Designing a nanobody against a NIPSNAP family protein

The target was a NIPSNAP family protein from Phenylobacterium sp.: MIYELRIYEPVEGRTEALRDRLLNRAMPMMPDHRIEVVAAFTPTPDDGRVVYLCRFEDEDARAAAWAAFAADPRWKSLREETEVDGPLIKTMASTLMRSALSGADKF

The starting nanobody, numbered sequentially along its chain, was: EVQLQASGGGFVQPGGSLRLSCAASGYTKNIKLIGWFRQAPGKEREFVSAISLRGGGNTYYADSVKGRFTISRDNSKNTVYLQMNSLRAEDTATYYCAPIYANFDADDDQYEKYWGQGTQVTVSS

Modelled complex:
Amino acid sequence: MIYELRIYEPVEGRTEALRDRLLNRAMPMMPDHRIEVVAAFTPTPDDGRVVYLCRFEDEDARAAAWAAFAADPRWKSLREETEVDGPLIKTMASTLMRSALSGADKF
Amino acid sequence: EVQLQASGGGFVQPGGSLRLSCAASGYTKNIKLIGWFRQAPGKEREFVSAISLRGGGNTYYADSVKGRFTISRDNSKNTVYLQMNSLRAEDTATYYCAPIYANFDADDDQYEKYWGQGTQVTVSS
Repeated sequence: MIYELRIYEPVEGRTEALRDRLLNRAMPMMPDHRIEVVAAFTPTPDDGRVVYLCRFEDEDARAAAWAAFAADPRWKSLREETEVDGPLIKTMASTLMRSALSGADKF
Repeated sequence: EVQLQASGGGFVQPGGSLRLSCAASGYTKNIKLIGWFRQAPGKEREFVSAISLRGGGNTYYADSVKGRFTISRDNSKNTVYLQMNSLRAEDTATYYCAPIYANFDADDDQYEKYWGQGTQVTVSS
């Protein structure tokens, strides 16, 4: 098992649009492409970012899963629709991780 | 830079079989997987299958083709194959092969620049 922590910083003024697209529209497509979202969060205090944790069998499974999602026409259409006035994401960070627990993860 | 060439398409009746080839040349060192994608007329491209180029050669399939298509590789020829069995009318498309890198991200607009010429598969009675 490998985990990926993804952190999106929105373009100024686009927090709600970014979170809506990710949480309510893109994330429901992710299981179709074997992207398992374990949890998603917004920071406290709220600074506009959105954070989510994915899990994959290994790094090759991760790469294949994101390639399949990127090729989904629903995602392509959604990104075009929501970015007519420019991008929603200012920065994105991705960190690949292994469990540090000596046993099954709590997720 | 890597060059990927898809070939082996053709006309076939429903229930028939075809074998596609994806020949790789150039610098392949950083490629994690080779993937097959397809685009039907009037539709967007979609994922079909992928194979890891290292290790045991793990394979990945879209649900619509699982059990009917088999991806394989011959590392001595730098070639990946897609064996397509039990073909259906909805499998009619142009098929492309493309590299999948470790740093691939769905937000990257540049992933399509690696797609070469496709090969046409037509399934018709």

All structures and effects on binding here were computed predictions, not measurements.

1. The CDR3 substitution p.Phe104Val improved predicted affinity. The binder's phenylalanine had rested against Trp66, Ala67 and Ala70 on a target helix. Valine traded target Ala70 for Ala63 and made a backbone hydrogen bond to target Arg62, suggesting that a smaller side chain let the loop settle closer. This variant became the working design.

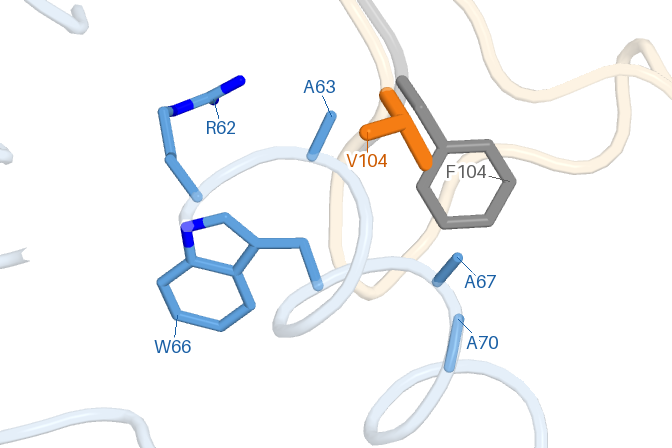
The p.Phe104Val site, with the old side chain gray, the new one orange and target Arg62, Ala63, Trp66, Ala67 and Ala70 blue. These views use one predicted model apiece and draw its polar contacts as dashes; only those that persist from model to model count as bonds in the text.

2. The p.Lys32Arg + p.Glu112Phe variant seemed, as modelled, to bind more strongly than the working design. In CDR1, arginine formed salt bridges with target Glu59 and Asp60, where lysine had bridged only to Asp60. In CDR3, phenylalanine covered target Ala70 and Ala71, where glutamate had found no steady partner. Either could have helped, and both were kept.

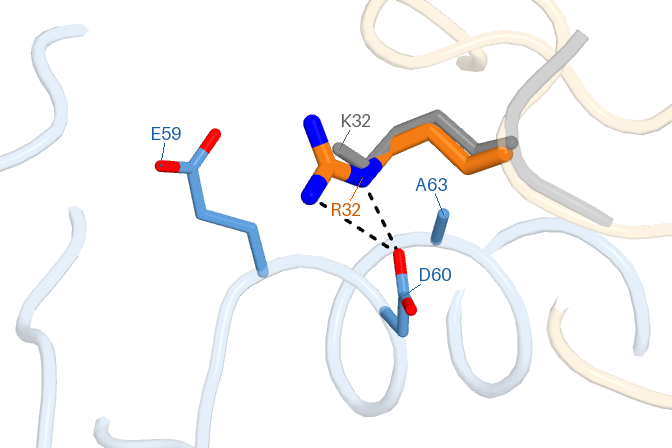
The p.Lys32Arg site beside target Glu59, Asp60 and Ala63.

3. Against the target, p.Phe112Asp made for a worse predicted binder. Aspartate lost the ring's contacts with target Ala70 and Ala71, probably because their methyl groups offered nothing to a charged side chain. The binder retained Phe112.

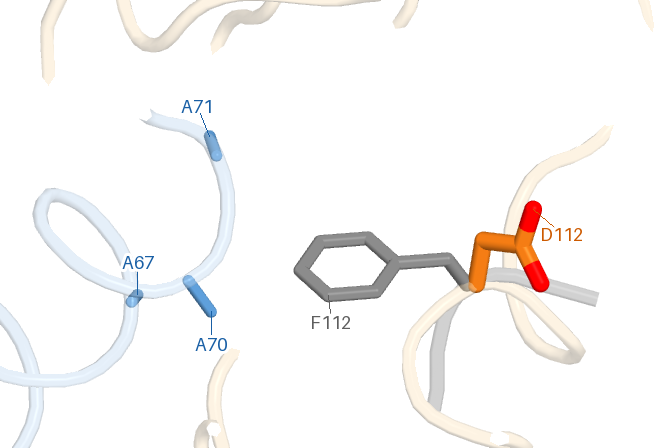
The p.Phe112Asp site with target Ala67, Ala70 and Ala71.

4. Benchmarked against the working design, p.Asp107Ser + p.Asp109Ser ranked about equally for predicted binding. In CDR3, Asp107 had leaned on target Ile89 and Asp109 had formed a salt bridge with target Arg79, whereas both serines only grazed the surface. Neither acid appeared essential, but the variant was not adopted.

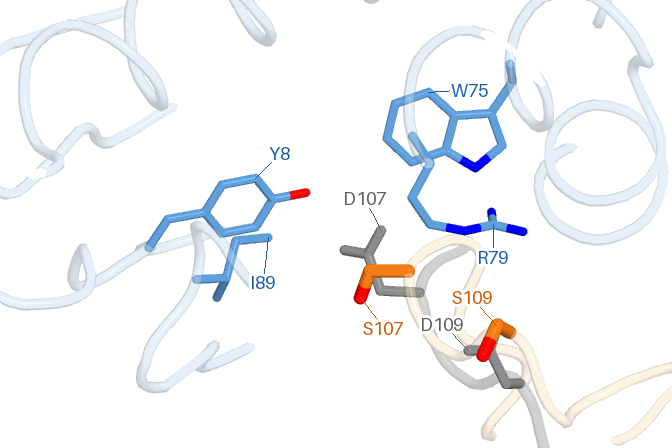
The p.Asp107Ser + p.Asp109Ser sites with target Tyr8, Trp75, Arg79 and Ile89.

5. With p.Leu33Arg + p.Asn58Lys, binding was expected to be far poorer. The binder's Leu33 had nestled against target Asp60 and Ala63, while Asn58 in CDR2 had only brushed target Asp58. The variant could not be placed reliably on the target and was dropped. Putting a charge where leucine had packed was a plausible cause, though the lysine could not be ruled out.

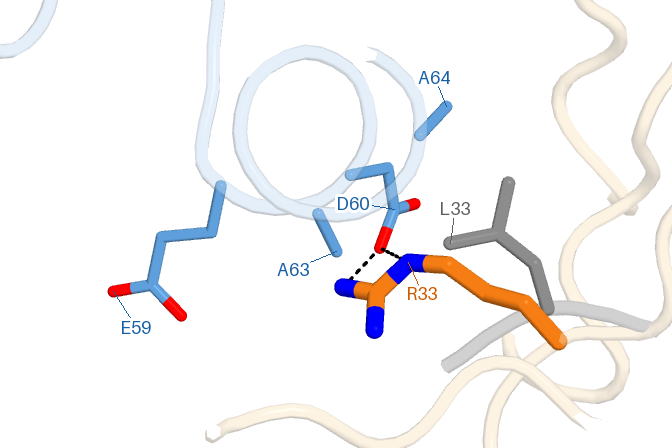
The p.Leu33Arg site with target Glu59, Asp60, Ala63 and Ala64.

6. For p.Arg32Phe + p.Ala106Pro + p.Asp109Gly, the computed strength of binding grew. The binder's Phe32 still lay against target Glu59 and Asp60, without salt bridges, while Arg54 in CDR2 now paired with that aspartate. In CDR3, Pro106 kept alanine's contacts with target Trp66, Phe69 and Trp75, adding Ala70 and a backbone hydrogen bond to Arg79. The binder's Gly109 gave up the salt bridge to that arginine. All three substitutions entered the working design, their separate contributions unresolved.

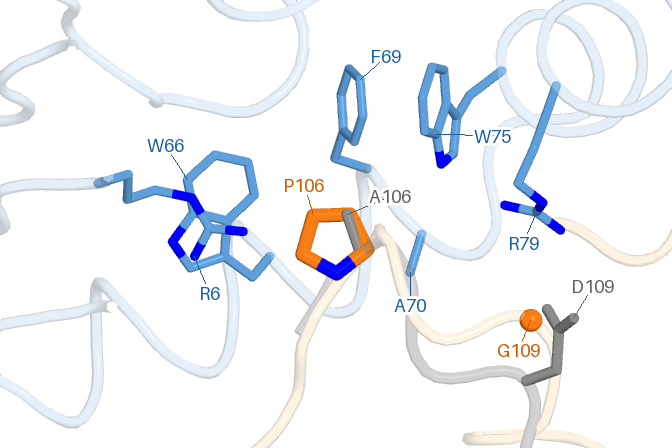
The p.Ala106Pro + p.Asp109Gly sites with target Trp66, Phe69, Ala70, Trp75 and Arg79.

7. The substitution p.Arg54Tyr weakened predicted affinity. Arginine had lain against target Asp60 and formed a salt bridge with it, but tyrosine scarcely reached it. The lost charge pairing was the likely cost, and the binder kept Arg54.

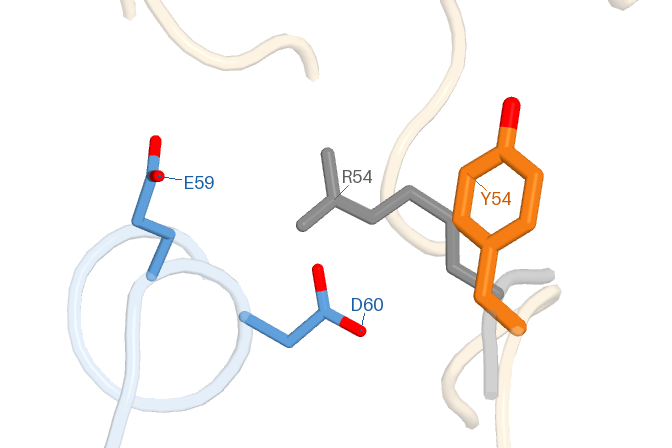
The p.Arg54Tyr site beside target Glu59 and Asp60.

8. In the predictions, the p.Pro106Gly variant appeared to bind less strongly than the working design. Glycine preserved the backbone hydrogen bond to target Trp75 but lost the one to Arg79, along with the packing against target Trp66, Phe69 and Ala70. Proline stayed, its ring probably supplying both nonpolar surface and a stiffer loop.

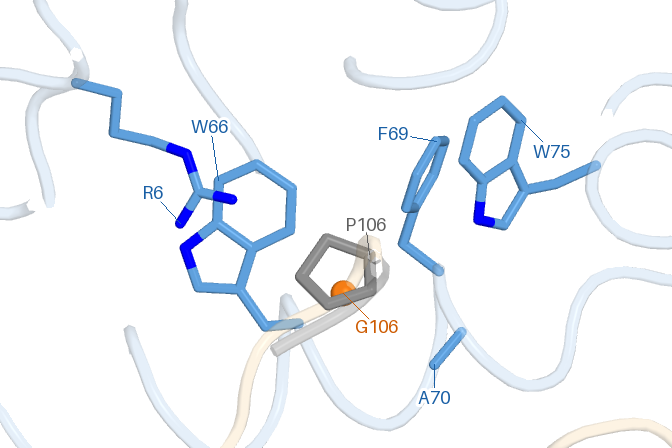
The p.Pro106Gly site with target Trp66, Phe69, Ala70 and Trp75.

9. Together, p.Arg54Tyr + p.Tyr101Ile made for a far worse predicted binder and were rejected. The salt bridge to target Asp60 vanished again, while CDR3 position 101 only skimmed target Ala63 with either side chain. The drop exceeded that for p.Arg54Tyr alone, so isoleucine may have disturbed the loop: binder Val104 lost contact with target Ala63, and binder Phe112 with target Ala67.

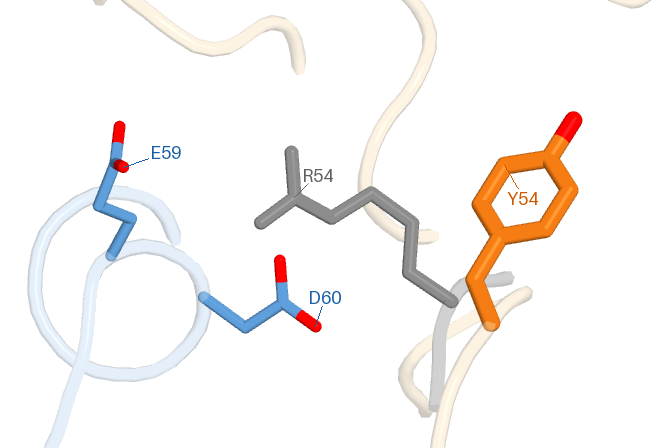
The p.Arg54Tyr site in this variant, with target Glu59 and Asp60.

10. Compared with the working design, p.Leu33Ala + p.Tyr101Arg ranked far lower for predicted binding. Alanine lost leucine's contacts with target Asp60, Ala63 and Ala64, and arginine, like the tyrosine before it, hardly met target Ala63. Lost CDR1 packing, an altered CDR3 shape or both could have been responsible. Neither substitution was kept.

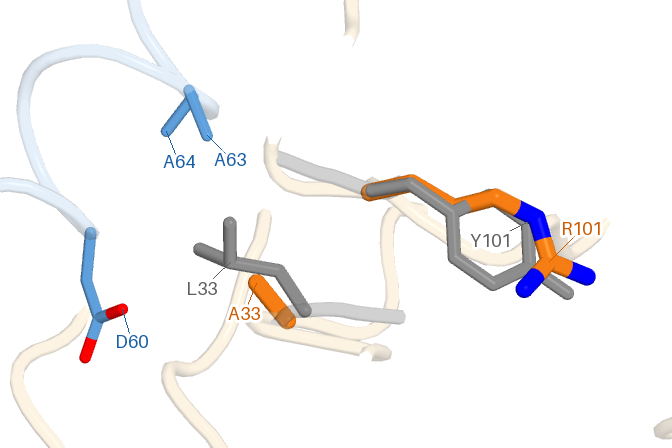
The p.Leu33Ala + p.Tyr101Arg sites with target Asp60, Ala63 and Ala64.

11. With p.Phe32Arg + p.Asp105Thr, binding was expected to be comparable. The binder's Arg32 regained salt bridges to target Glu59 and Asp60, but its Arg54 let go of that aspartate, as though the arginines competed. In CDR3, threonine replaced a salt bridge to target Arg6 with a hydrogen bond. Gains and losses may have cancelled, and the working design stood.

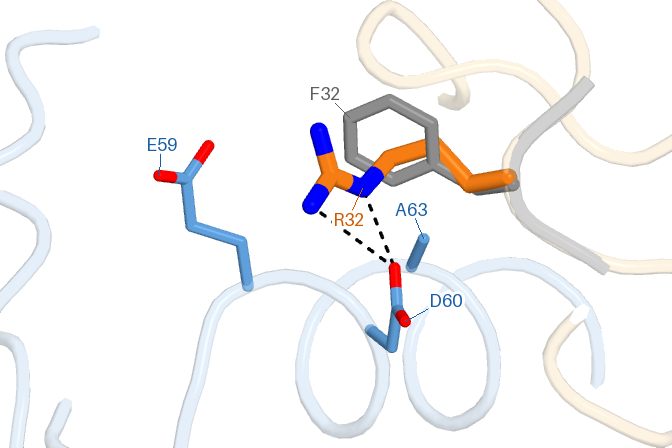
The p.Phe32Arg site with target Glu59, Asp60 and Ala63.

12. For p.Phe32Trp + p.Pro106Ile + p.Asp107Trp, the computed strength of binding shrank sharply. The binder's Trp32 and Ile106 retained their predecessors' partners. Its Trp107 lost a salt bridge to target Arg6 and a hydrogen bond to target Tyr8, but spread across target Tyr8, Trp75, Ile89 and Met92. Meanwhile, binder Leu33 came away from target Asp60, Ala63 and Ala64. The combined bulk may have unseated CDR1, and the variant was discarded.

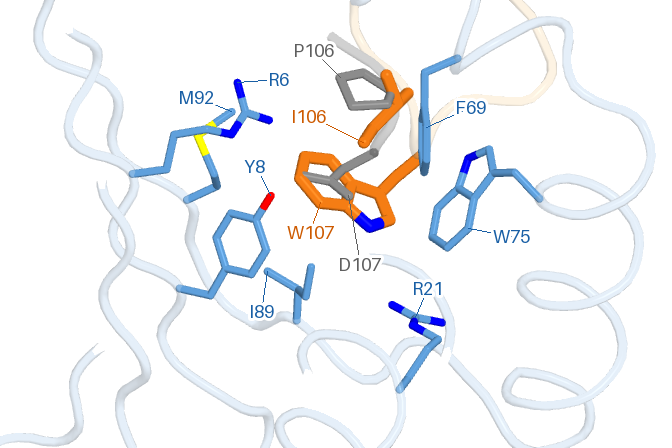
The p.Pro106Ile + p.Asp107Trp sites with target Arg6, Tyr8, Phe69, Trp75, Ile89 and Met92.

13. The substitution p.Val104Trp lowered predicted affinity. Like the original phenylalanine, tryptophan touched target Trp66, Ala67 and Ala70 but missed Ala63, and binder Phe112 lost its hold on target Ala67. Both aromatics thus fared worse than valine, hinting at limited room against the helix. Valine remained.

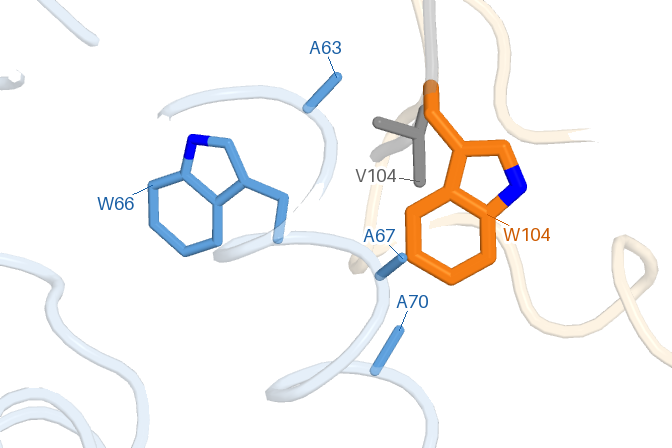
The p.Val104Trp site with target Ala63, Trp66, Ala67 and Ala70.

14. As modelled, the p.Phe32Arg + p.Asp107Leu variant seemed to bind about as strongly as the working design. The binder's Arg32 again bridged to target Glu59 and Asp60 as its Arg54 disengaged. Leucine exchanged aspartate's polar bonds for broader packing across target Tyr8, Trp75, Ile89 and Met92. That mixed patch apparently accepted either chemistry, but the substitutions were not carried forward.

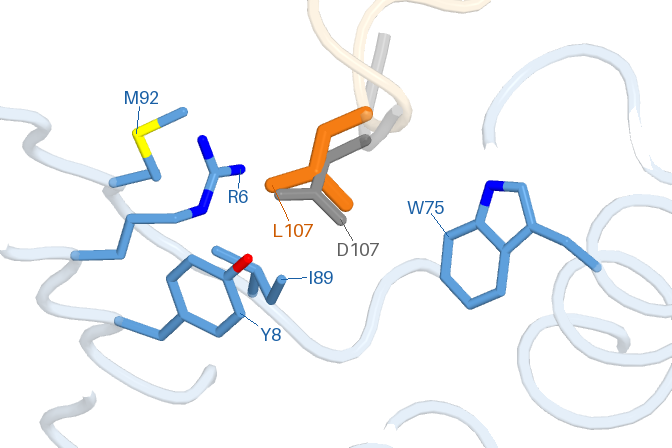
The p.Asp107Leu site with target Arg6, Tyr8, Trp75, Ile89 and Met92.

15. Against the target, p.Pro106Tyr made for a worse predicted binder. Tyrosine touched more of the surface and hydrogen-bonded to target Arg6 and Tyr8. However, the backbone bonds to target Trp75 and Arg79 disappeared, as did the salt bridge from binder Asp105 to target Arg6. Loop geometry seemed to matter more than extra contact, and proline was retained.

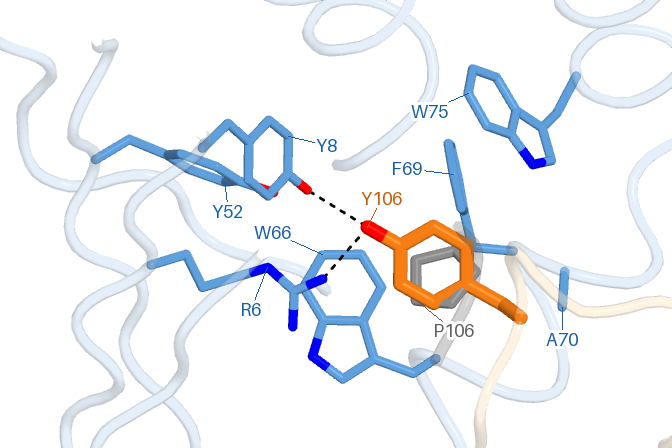
The p.Pro106Tyr site with target Arg6, Tyr8, Trp66, Phe69, Ala70 and Trp75.

16. Benchmarked against the working design, p.Ser52Asn ranked lower for predicted binding. The CDR2 serine had hydrogen-bonded to target Asp60. Asparagine touched that residue without the bond, and binder Arg54 no longer packed against it. The short hydroxyl probably suited the spacing better than a longer amide, so serine stayed.

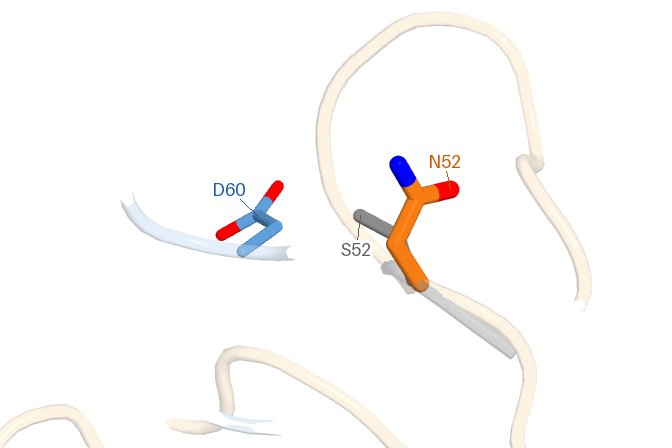
The p.Ser52Asn site beside target Asp60.

17. With p.Phe32Met, binding was expected to be much the same. Methionine lay against target Glu59 and Asp60 as phenylalanine had, suggesting that a ring was unnecessary. The binder's Leu33 and Arg54 lost packing against that aspartate, and the contacts did not explain why this cost so little. Phenylalanine was kept.

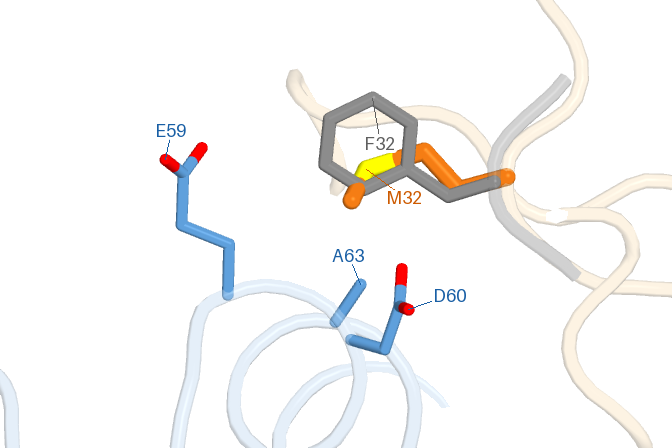
The p.Phe32Met site with target Glu59, Asp60 and Ala63.

18. For p.Arg54Tyr + p.Val104Glu, the computed strength of binding fell steeply, and no dependable bound arrangement emerged. The pair removed the arginine that bridged to target Asp60 and put a charge where valine had met target Ala63, Trp66 and Ala67. Because p.Arg54Tyr alone had cost less, glutamate on this nonpolar patch probably added to the harm. The variant was set aside.

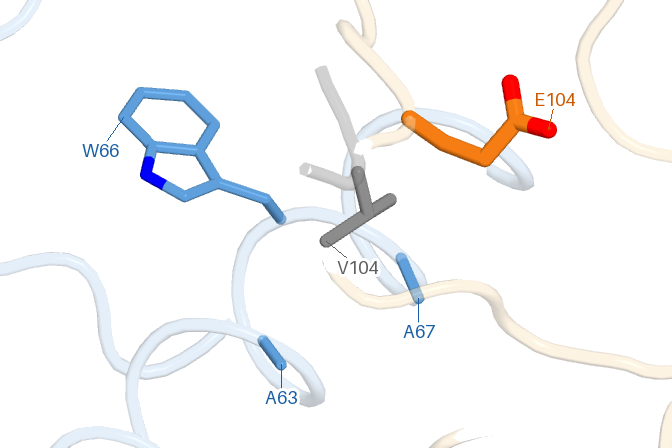
The p.Val104Glu site with target Ala63, Trp66 and Ala67.

The best design overall was variant 6, predicted to bind far better than the starting nanobody. It carried p.Lys32Phe + p.Phe104Val + p.Ala106Pro + p.Asp109Gly + p.Glu112Phe.

Its sequence was: EVQLQASGGGFVQPGGSLRLSCAASGYTKNIFLIGWFRQAPGKEREFVSAISLRGGGNTYYADSVKGRFTISRDNSKNTVYLQMNSLRAEDTATYYCAPIYANVDPDDGQYFKYWGQGTQVTVSS

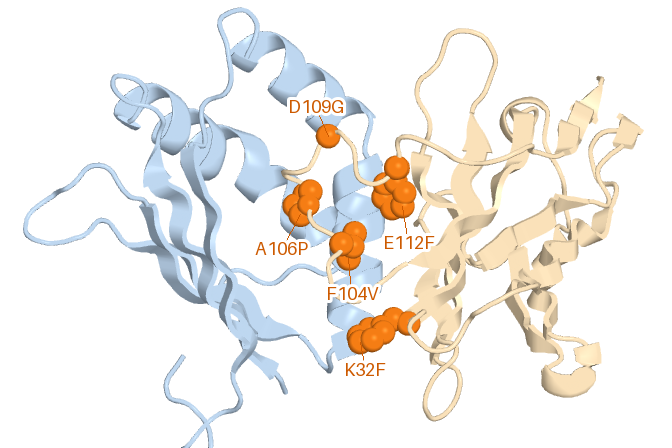
The final complex, with the target pale blue, the binder pale orange and side chains that differ from the start as orange spheres.

Against this target, the predictions favored well-fitted nonpolar side chains along the alanine-rich helix. On the binder, that meant leucine at 33, compact valine at 104, proline at 106 and phenylalanine at 112. They also favored polar partners for target Asp60: a hydrogen bond from binder Ser52 and a salt bridge from binder Arg54. The binder's framework residues Phe37, Glu44, Phe47 and Tyr60 contacted the target too, but were never varied.

Binder positions 32, 105, 107 and 109 looked more permissive, although mostly in combined substitutions. The predictions disfavored large aromatics at 104, glycine or tyrosine at 106, asparagine at 52, tyrosine at 54 and acids facing the helix's nonpolar stretch. Every variant that replaced binder Leu33 or Tyr101 fared far worse, so both seemed worth preserving, though neither was changed alone.